# Shaping an antibody against a molybdate transport regulator

The target is a molybdate transport system regulatory protein from Flammeovirgaceae, possibly just one domain of it. The site is a mostly helical surface that mixes charged, polar and hydrophobic side chains.

Target: MRKIKGRFWIEENGQTLLGEGRVRLLEALLECGSISASAKKLGISYRKAWRLIDELNKAAGEGVVLKSSGGKGGGGTVVTEKGTKLIKEYRELQVRFYNFLDGELANIEENLKS

Starting antibody Fv: VH: DVQLQESGPSLVKPSQTLSLTCSVTGDTKNFLYLSWIRKFPGNRLEYMGYVYLFGIATYNPSLKSRISITRDTSKNQYYLDLNSVTTEDTATYYCANQSLDYWGQGTLVTVSA VL: DIVLTQSPATLSVTPGNSVSLSCRASQSVGNNLHWYQQKSHESPRLLIKFAKKRTSGIPSRFSGSGSGTDFTLSINSVETEDFGMYFCQQWYSTQSTFGGGTKLEIK

Modelled complex:
Amino acid sequence: MRKIKGRFWIEENGQTLLGEGRVRLLEALLECGSISASAKKLGISYRKAWRLIDELNKAAGEGVVLKSSGGKGGGGTVVTEKGTKLIKEYRELQVRFYNFLDGELANIEENLKS
Amino acid sequence: DVQLQESGPSLVKPSQTLSLTCSVTGDTKNFLYLSWIRKFPGNRLEYMGYVYLFGIATYNPSLKSRISITRDTSKNQYYLDLNSVTTEDTATYYCANQSLDYWGQGTLVTVSA
Amino acid sequence: DIVLTQSPATLSVTPGNSVSLSCRASQSVGNNLHWYQQKSHESPRLLIKFAKKRTSGIPSRFSGSGSGTDFTLSINSVETEDFGMYFCQQWYSTQSTFGGGTKLEIK
């Protein structure tokens, strides 16, 4: 089966704001609730996950992830309401993007038959 | 190929929460999101919404205050919760994949006193 | 909200004859218009996607045409197995919607 493949990301002033990798990090944090578990799920080191969260918060201009160091119940993370909105906007845009590409492929295939 | 199957109660009383489960089996590696659709008596179809990941869902605006669609990744199960139902929520409920080419068998839910 | 208006609501046909079912969108949906068949006691079945592309296993007597706002499902030489409901559906916008359906019945 034919499929058009593509990627997109959102930039601000020439720097990446949000792309597939950063969205997958946010989604893992929502699911797992901790940086350690999210890093394991994504196949990256704890230190790398920590750094990526800091880069994401900096790019967004305010916190999209709130981190806490370990305590009585252990360390944890919270994806803020802004973080959740960013995920939703990116994934909704992605659905529309692939729907558009699939529709254009159908047009191309139809035109090639004639 | 994937297979989808709805399950849950067939009778729900008004004001209660309607809760359904969609179980997904088969080749689920590229299963991106799951949709819920319902068919009313009189053959009208309504797209209810979809979920991509925990907490990441898009809902029909007419339902957004009452609906929750969620996922349990460990079980390949998806859930529909519809709060505060009335007799007008009586319908056959379907789950379906992203492109709507794989549908469950449907489950009739009757809302009645 | 993109409203899909299907006409006629009911279409009576003698098997062997051909029919056309109409779906009109309240705004352009490009080619993001899809057709479903639903027989009694069955789940909807995707017939045509992206206005014109027949899905696997769909007989060649089914064809789709149109773009933008006006779409047609054609059934050439209707067979007795074709009777049932037909729905159009758009997913151009974030909120997917269905048409009200056309019932195809024996004359």

Numbering is sequential along each chain, and residues without a heavy-chain or light-chain label belong to the target. Every structure and outcome here comes from computation, with no affinity measured. Each design modifies the incumbent, the best so far, and is compared with it.

## Light-chain N32Q

Light-chain N32, in CDR-L1, only grazes N99. What does one more methylene do?

Computed binding goes up, making this the incumbent. The glutamine rests against N99 and hydrogen-bonds to its backbone, probably thanks to its longer reach.

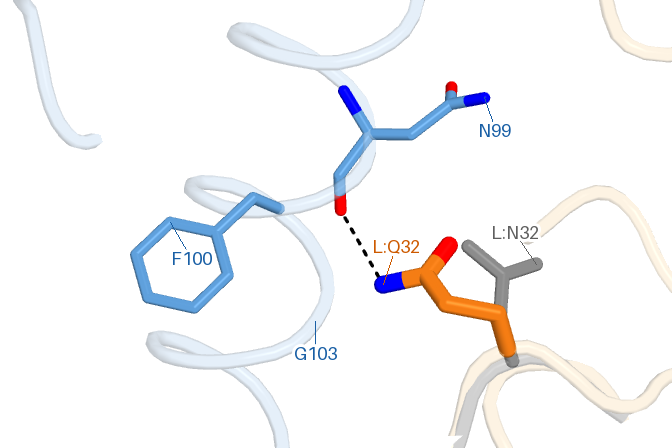
Light-chain N32Q near N99, F100 and G103, with the old side chain gray, the new one orange and target residues blue. The close-ups each come from a single predicted structure, whose polar contacts are dashed; the text follows the consensus of the predictions, so the two can differ.

## Heavy-chain Y33I and Y52L, light-chain Q32K and F50W

Heavy-chain Y33 contacts V95, while heavy-chain Y52 covers R91 and V95 and hydrogen-bonds to the R91 and E92 backbone. Light-chain Q32 holds N99, and light-chain F50 lies across D102, G103 and A106. How do four substitutions here fare?

The design ranks lower. The tryptophan adds contact with N99, but the isoleucine and lysine only skim the target, and the leucine keeps just R91. Lost packing and hydrogen bonds may outweigh the gains, which include a bond from heavy-chain Y50 to E92.

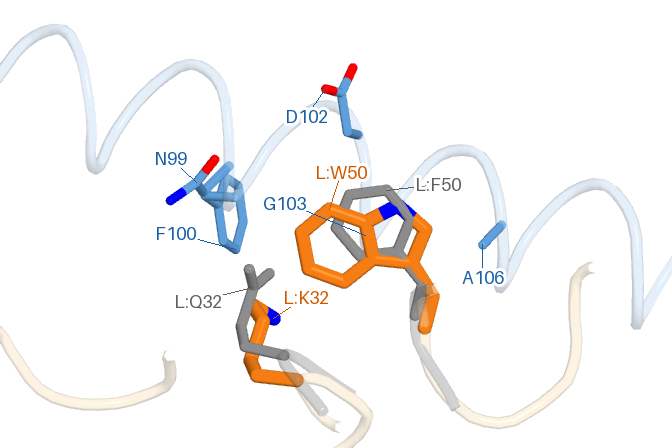
Light-chain F50W and Q32K near N99, D102, G103 and A106.

## Heavy-chain Y52A, light-chain F50S

These rings cover separate patches, around R91 and G103. What happens when both become small side chains?

The antibody is predicted to bind far more weakly, with no reliable placement on the target. Losing so much packing surface is a plausible cause.

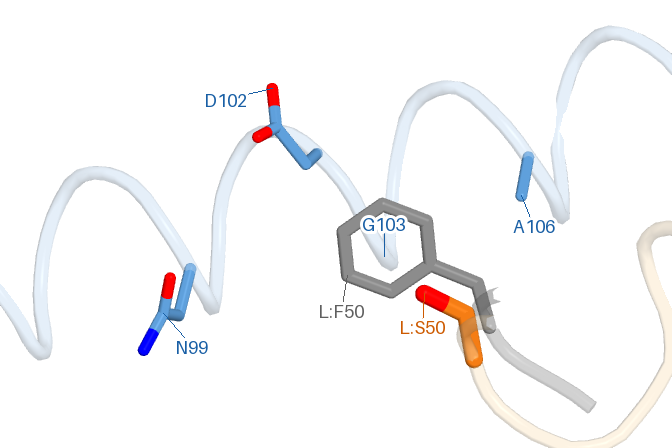
Light-chain F50S near D102, G103 and A106.

## Heavy-chain F54L

Heavy-chain F54, in CDR-H2, leans on E27. Does its ring matter?

Computed binding hardly moves, and the incumbent stays. Leucine contacts both E27 and E31, suggesting that an aliphatic side chain suffices.

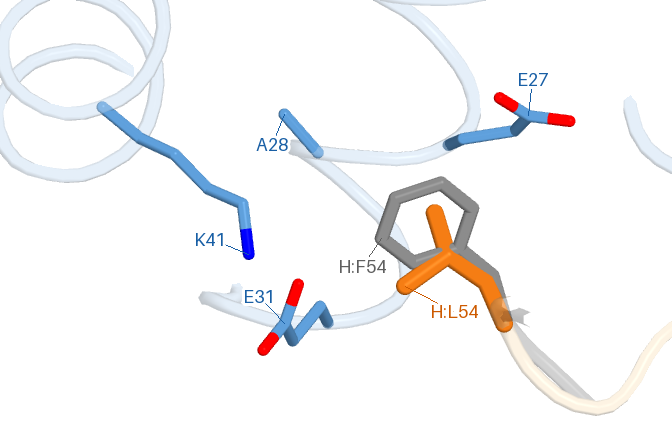
Heavy-chain F54L near E27 and E31.

## Heavy-chain Y33R, Y52M and F54Y

The three original rings meet V95, the R91 patch and E27, respectively. What follows from exchanging them together?

The design ranks about level and is not adopted. Arginine still contacts V95, methionine R91 and tyrosine E27. The backbone hydrogen bonds of heavy-chain Y52 disappear, so they seem dispensable in this combination.

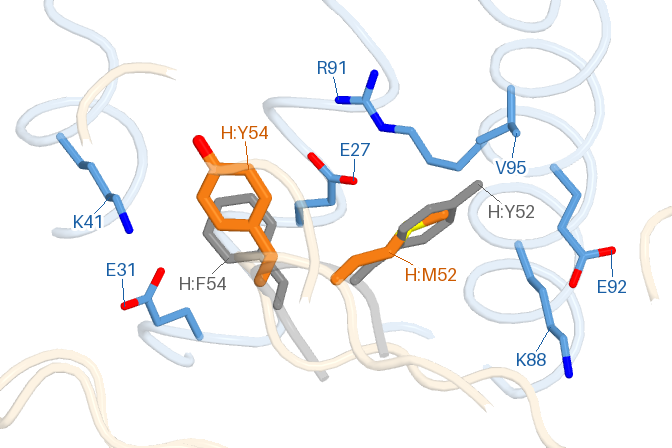
Heavy-chain F54Y and Y52M near E27, R91, E92 and V95.

## Heavy-chain Y33K, I56A and T58V, light-chain F50Y

Heavy-chain Y33 touches V95, heavy-chain I56 nestles against L30, I87 and K88, and heavy-chain T58 hydrogen-bonds to E92. Light-chain F50 covers the G103 patch. Where do these substitutions leave the design?

It is far inferior by the score, and its binding mode is uncertain. Alanine offers less hydrophobic surface and valine lacks threonine's hydroxyl, but no substitution can be singled out.

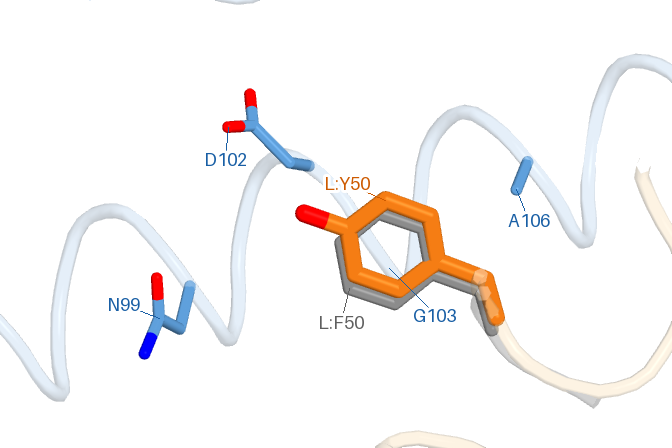
Light-chain F50Y near D102, G103 and A106.

## Heavy-chain F54Y, light-chain N31D

Heavy-chain F54 contacts E27, and light-chain N31 hydrogen-bonds to N107 and the G103 backbone. What do an added hydroxyl and a negative charge bring?

Computed binding drops sharply, leaving no trustworthy model of the complex. The tyrosine was tolerated in an earlier combination, so suspicion falls on the aspartate, whose side chain cannot donate hydrogen bonds and would face an acidic helix.

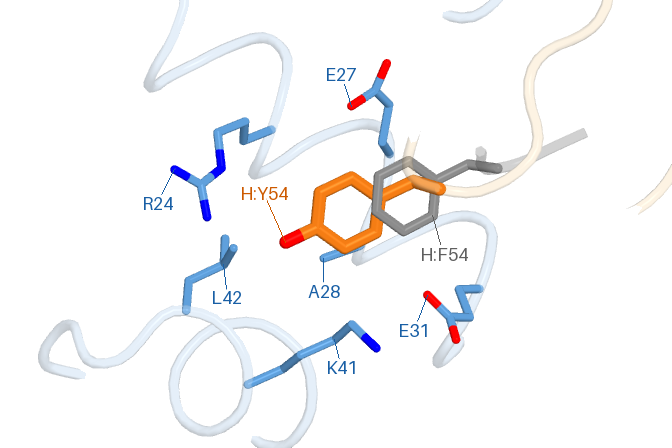
Heavy-chain F54Y near E27, E31 and K41.

## Heavy-chain Y50R, light-chain N31Q, K53N and Y92W

Heavy-chain Y50 brushes E92, and light-chain Y92 brushes R96. Light-chain N31 bonds to G103 and N107, and light-chain K53 forms a salt bridge with E109. How does this set compare?

It ranks far lower, and the antibody cannot be placed with confidence. Removing the lysine's charge and lengthening the amide could both disrupt polar contacts, though neither is tested alone.

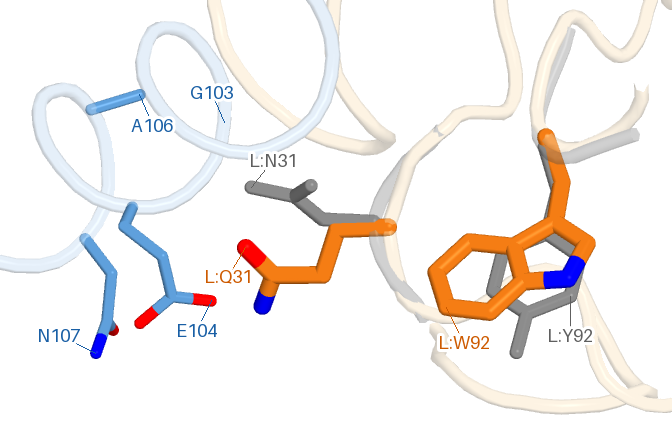
Light-chain N31Q and Y92W, with G103, E104, A106 and N107 drawn.

## Heavy-chain A57G, light-chain F50M, K53R and T94W

Heavy-chain A57 lightly touches K88. Light-chain F50 covers the G103 patch, light-chain K53 pairs with E109, and light-chain T94 meets E92. What is the combined effect?

The substitutions are expected to reduce affinity greatly. The antibody shifts: arginine pairs with D102 instead, methionine contacts N99 and G103, and tryptophan reaches R96. Light-chain N31 loses its G103 hydrogen bond and heavy-chain I56 leaves L30, so the new contacts may come at the expense of better ones.

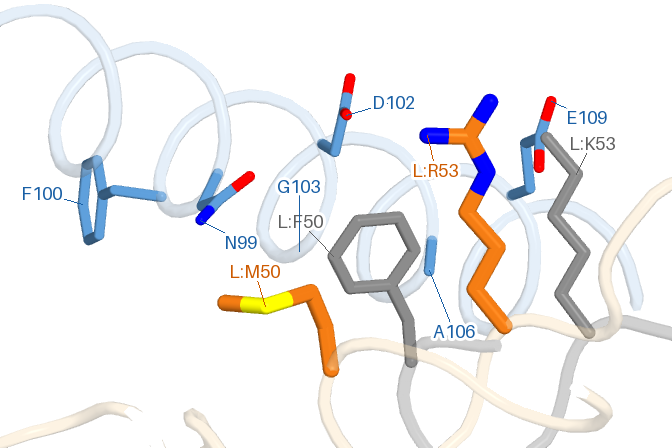
Light-chain F50M and K53R near D102, G103, A106 and E109.

## Heavy-chain Y33F and S99K

Heavy-chain Y33 sits against V95, while heavy-chain S99, in CDR-H3, has no lasting target contact. What comes of removing a hydroxyl and adding a charge?

The design is predicted to bind more tightly and becomes the incumbent. Phenylalanine keeps V95, heavy-chain Y50 joins it there, and heavy-chain Y52 bonds to Q94. The lysine makes no stable contact yet, though its charge may suit the acidic surface. Either substitution could be responsible.

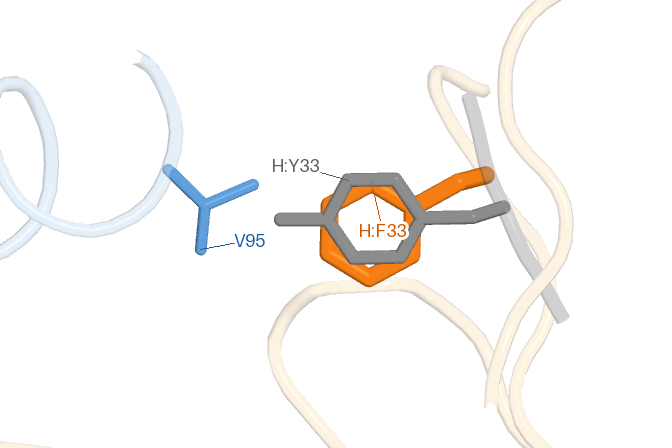
Heavy-chain Y33F beside V95.

## Heavy-chain Y52F, F54V and T58G

In the incumbent, heavy-chain Y52 contacts R91 and Q94, heavy-chain F54 touches K41, and heavy-chain T58 hydrogen-bonds to E92. What does trimming all three do?

Computed binding rises, and all three carry forward. Phenylalanine spans R91, E92 and V95, and valine meets E27 and E31. Glycine makes little contact, but heavy-chain Y50 now bonds to E92. The smaller residues may let CDR-H2 settle better.

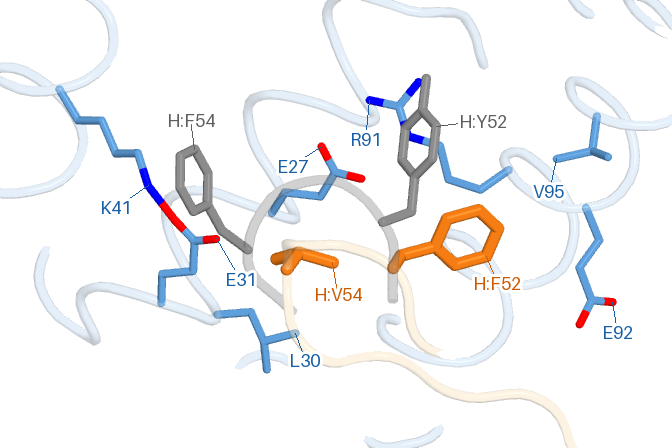
Heavy-chain Y52F and F54V near E27, E31, R91, E92 and V95.

## Heavy-chain F33L

Heavy-chain F33 rests on V95. How does leucine compare?

The ranking is essentially unchanged, so phenylalanine stays. Leucine only skims V95, suggesting that this contact contributes little on its own.

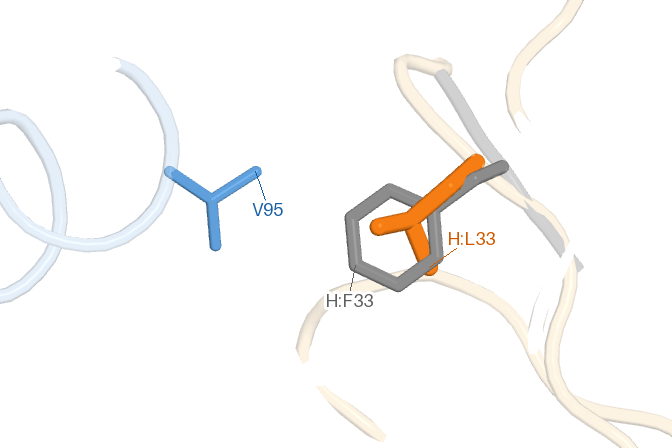
Heavy-chain F33L beside V95.

## Heavy-chain Y50R

Heavy-chain Y50 lies against E92 and hydrogen-bonds to it. What difference does a positive charge make?

Very little, by the score, and tyrosine remains. Arginine forms a salt bridge with E92, apparently an even trade for the ring's contacts.

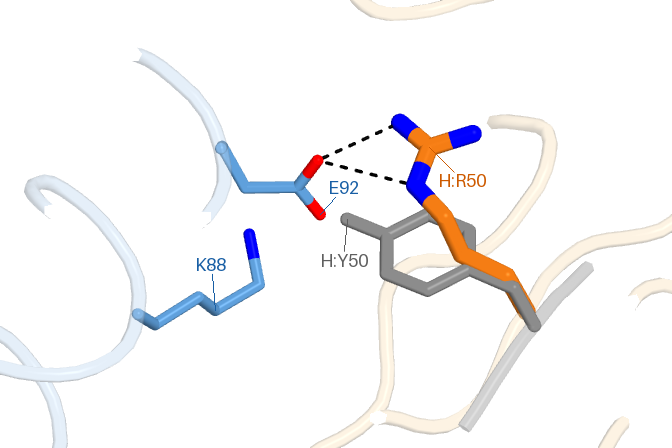
Heavy-chain Y50R near K88 and E92.

## Light-chain T55V and Y92L

Light-chain T55 has no persistent target contact, and light-chain Y92 bonds to R96 through its own backbone. What do aliphatic replacements change?

Computed binding holds steady, and neither is kept. Valine stays clear of the target and leucine only grazes R96. Light-chain T94 bonds to R96 instead, perhaps compensating.

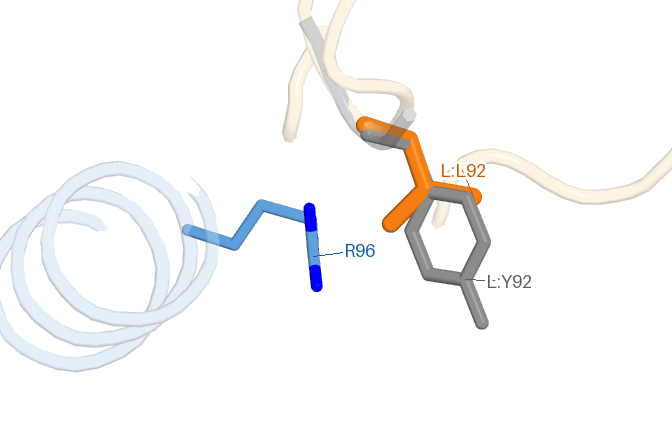
Light-chain Y92L beside R96.

## Heavy-chain L32M and L53P, light-chain W91S and T94V

Neither heavy-chain leucine consistently reaches the target. In CDR-L3, light-chain W91 brushes N99 and light-chain T94 contacts E92. How do these four substitutions rank?

The design ranks higher and takes over as incumbent. Methionine reaches Q94, V95 and Y98, valine contacts E92, V95 and R96, and the serine's backbone bonds to N99. Proline stays off the target, while heavy-chain Q98 gains contact with V95 and a bond to N99. Fuller enclosure of V95 and N99 probably helps, though the credit cannot be divided.

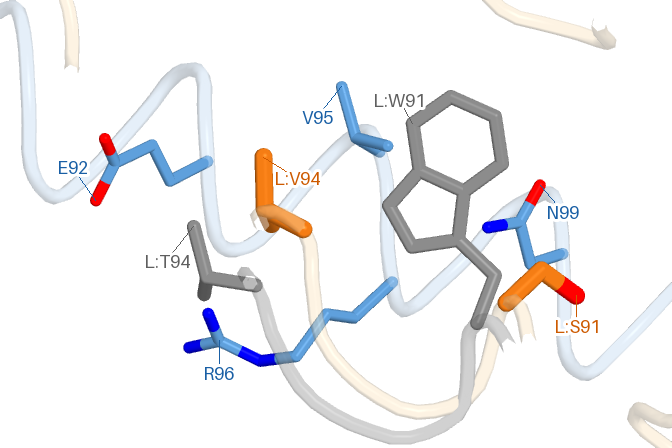
Light-chain T94V and W91S near E92, V95, R96 and N99.

## What the target wants

That last design is the best overall, ranking far above the start with a confidently modelled interface.

Final antibody: VH: DVQLQESGPSLVKPSQTLSLTCSVTGDTKNFMFLSWIRKFPGNRLEYMGYVFPVGIAGYNPSLKSRISITRDTSKNQYYLDLNSVTTEDTATYYCANQKLDYWGQGTLVTVSA VL: DIVLTQSPATLSVTPGNSVSLSCRASQSVGNQLHWYQQKSHESPRLLIKFAKKRTSGIPSRFSGSGSGTDFTLSINSVETEDFGMYFCQQSYSVQSTFGGGTKLEIK

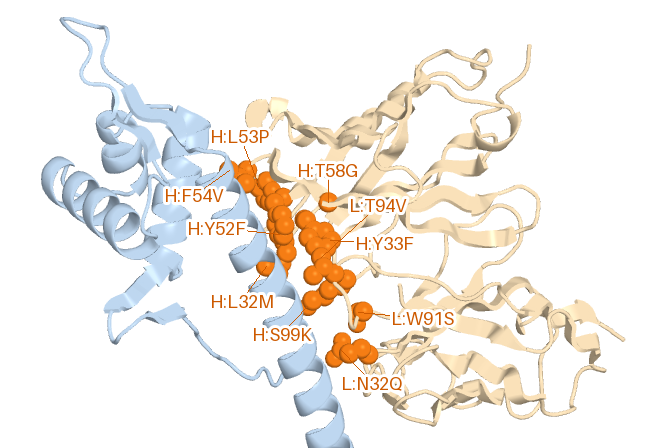
The final complex, with the target pale blue, the antibody pale orange and side chains that differ from the start as orange spheres.

The predictions favor hydrophobic side chains around V95, supplied by heavy-chain M32, F33 and F52 and light-chain V94. Aliphatic heavy-chain V54 and I56 cover the patch around L30 and I87, and light-chain F50 covers G103 and A106.

They also favor well-placed polar partners. Light-chain Q32, the only gain isolated to one substitution, holds N99 alongside heavy-chain Q98 and the light-chain S91 backbone. Light-chain N31 bonds to G103 and N107. E92 accepts tyrosine or arginine at heavy-chain position 50. Lysines meet the acids, with light-chain K53 at E109 and, in the final model, heavy-chain K99 at D102.

The predictions argue against replacing light-chain N31, F50 or K53, or cutting heavy-chain position 52 or 56 down to alanine. Every design that does so ranks lower, although each also carries other substitutions.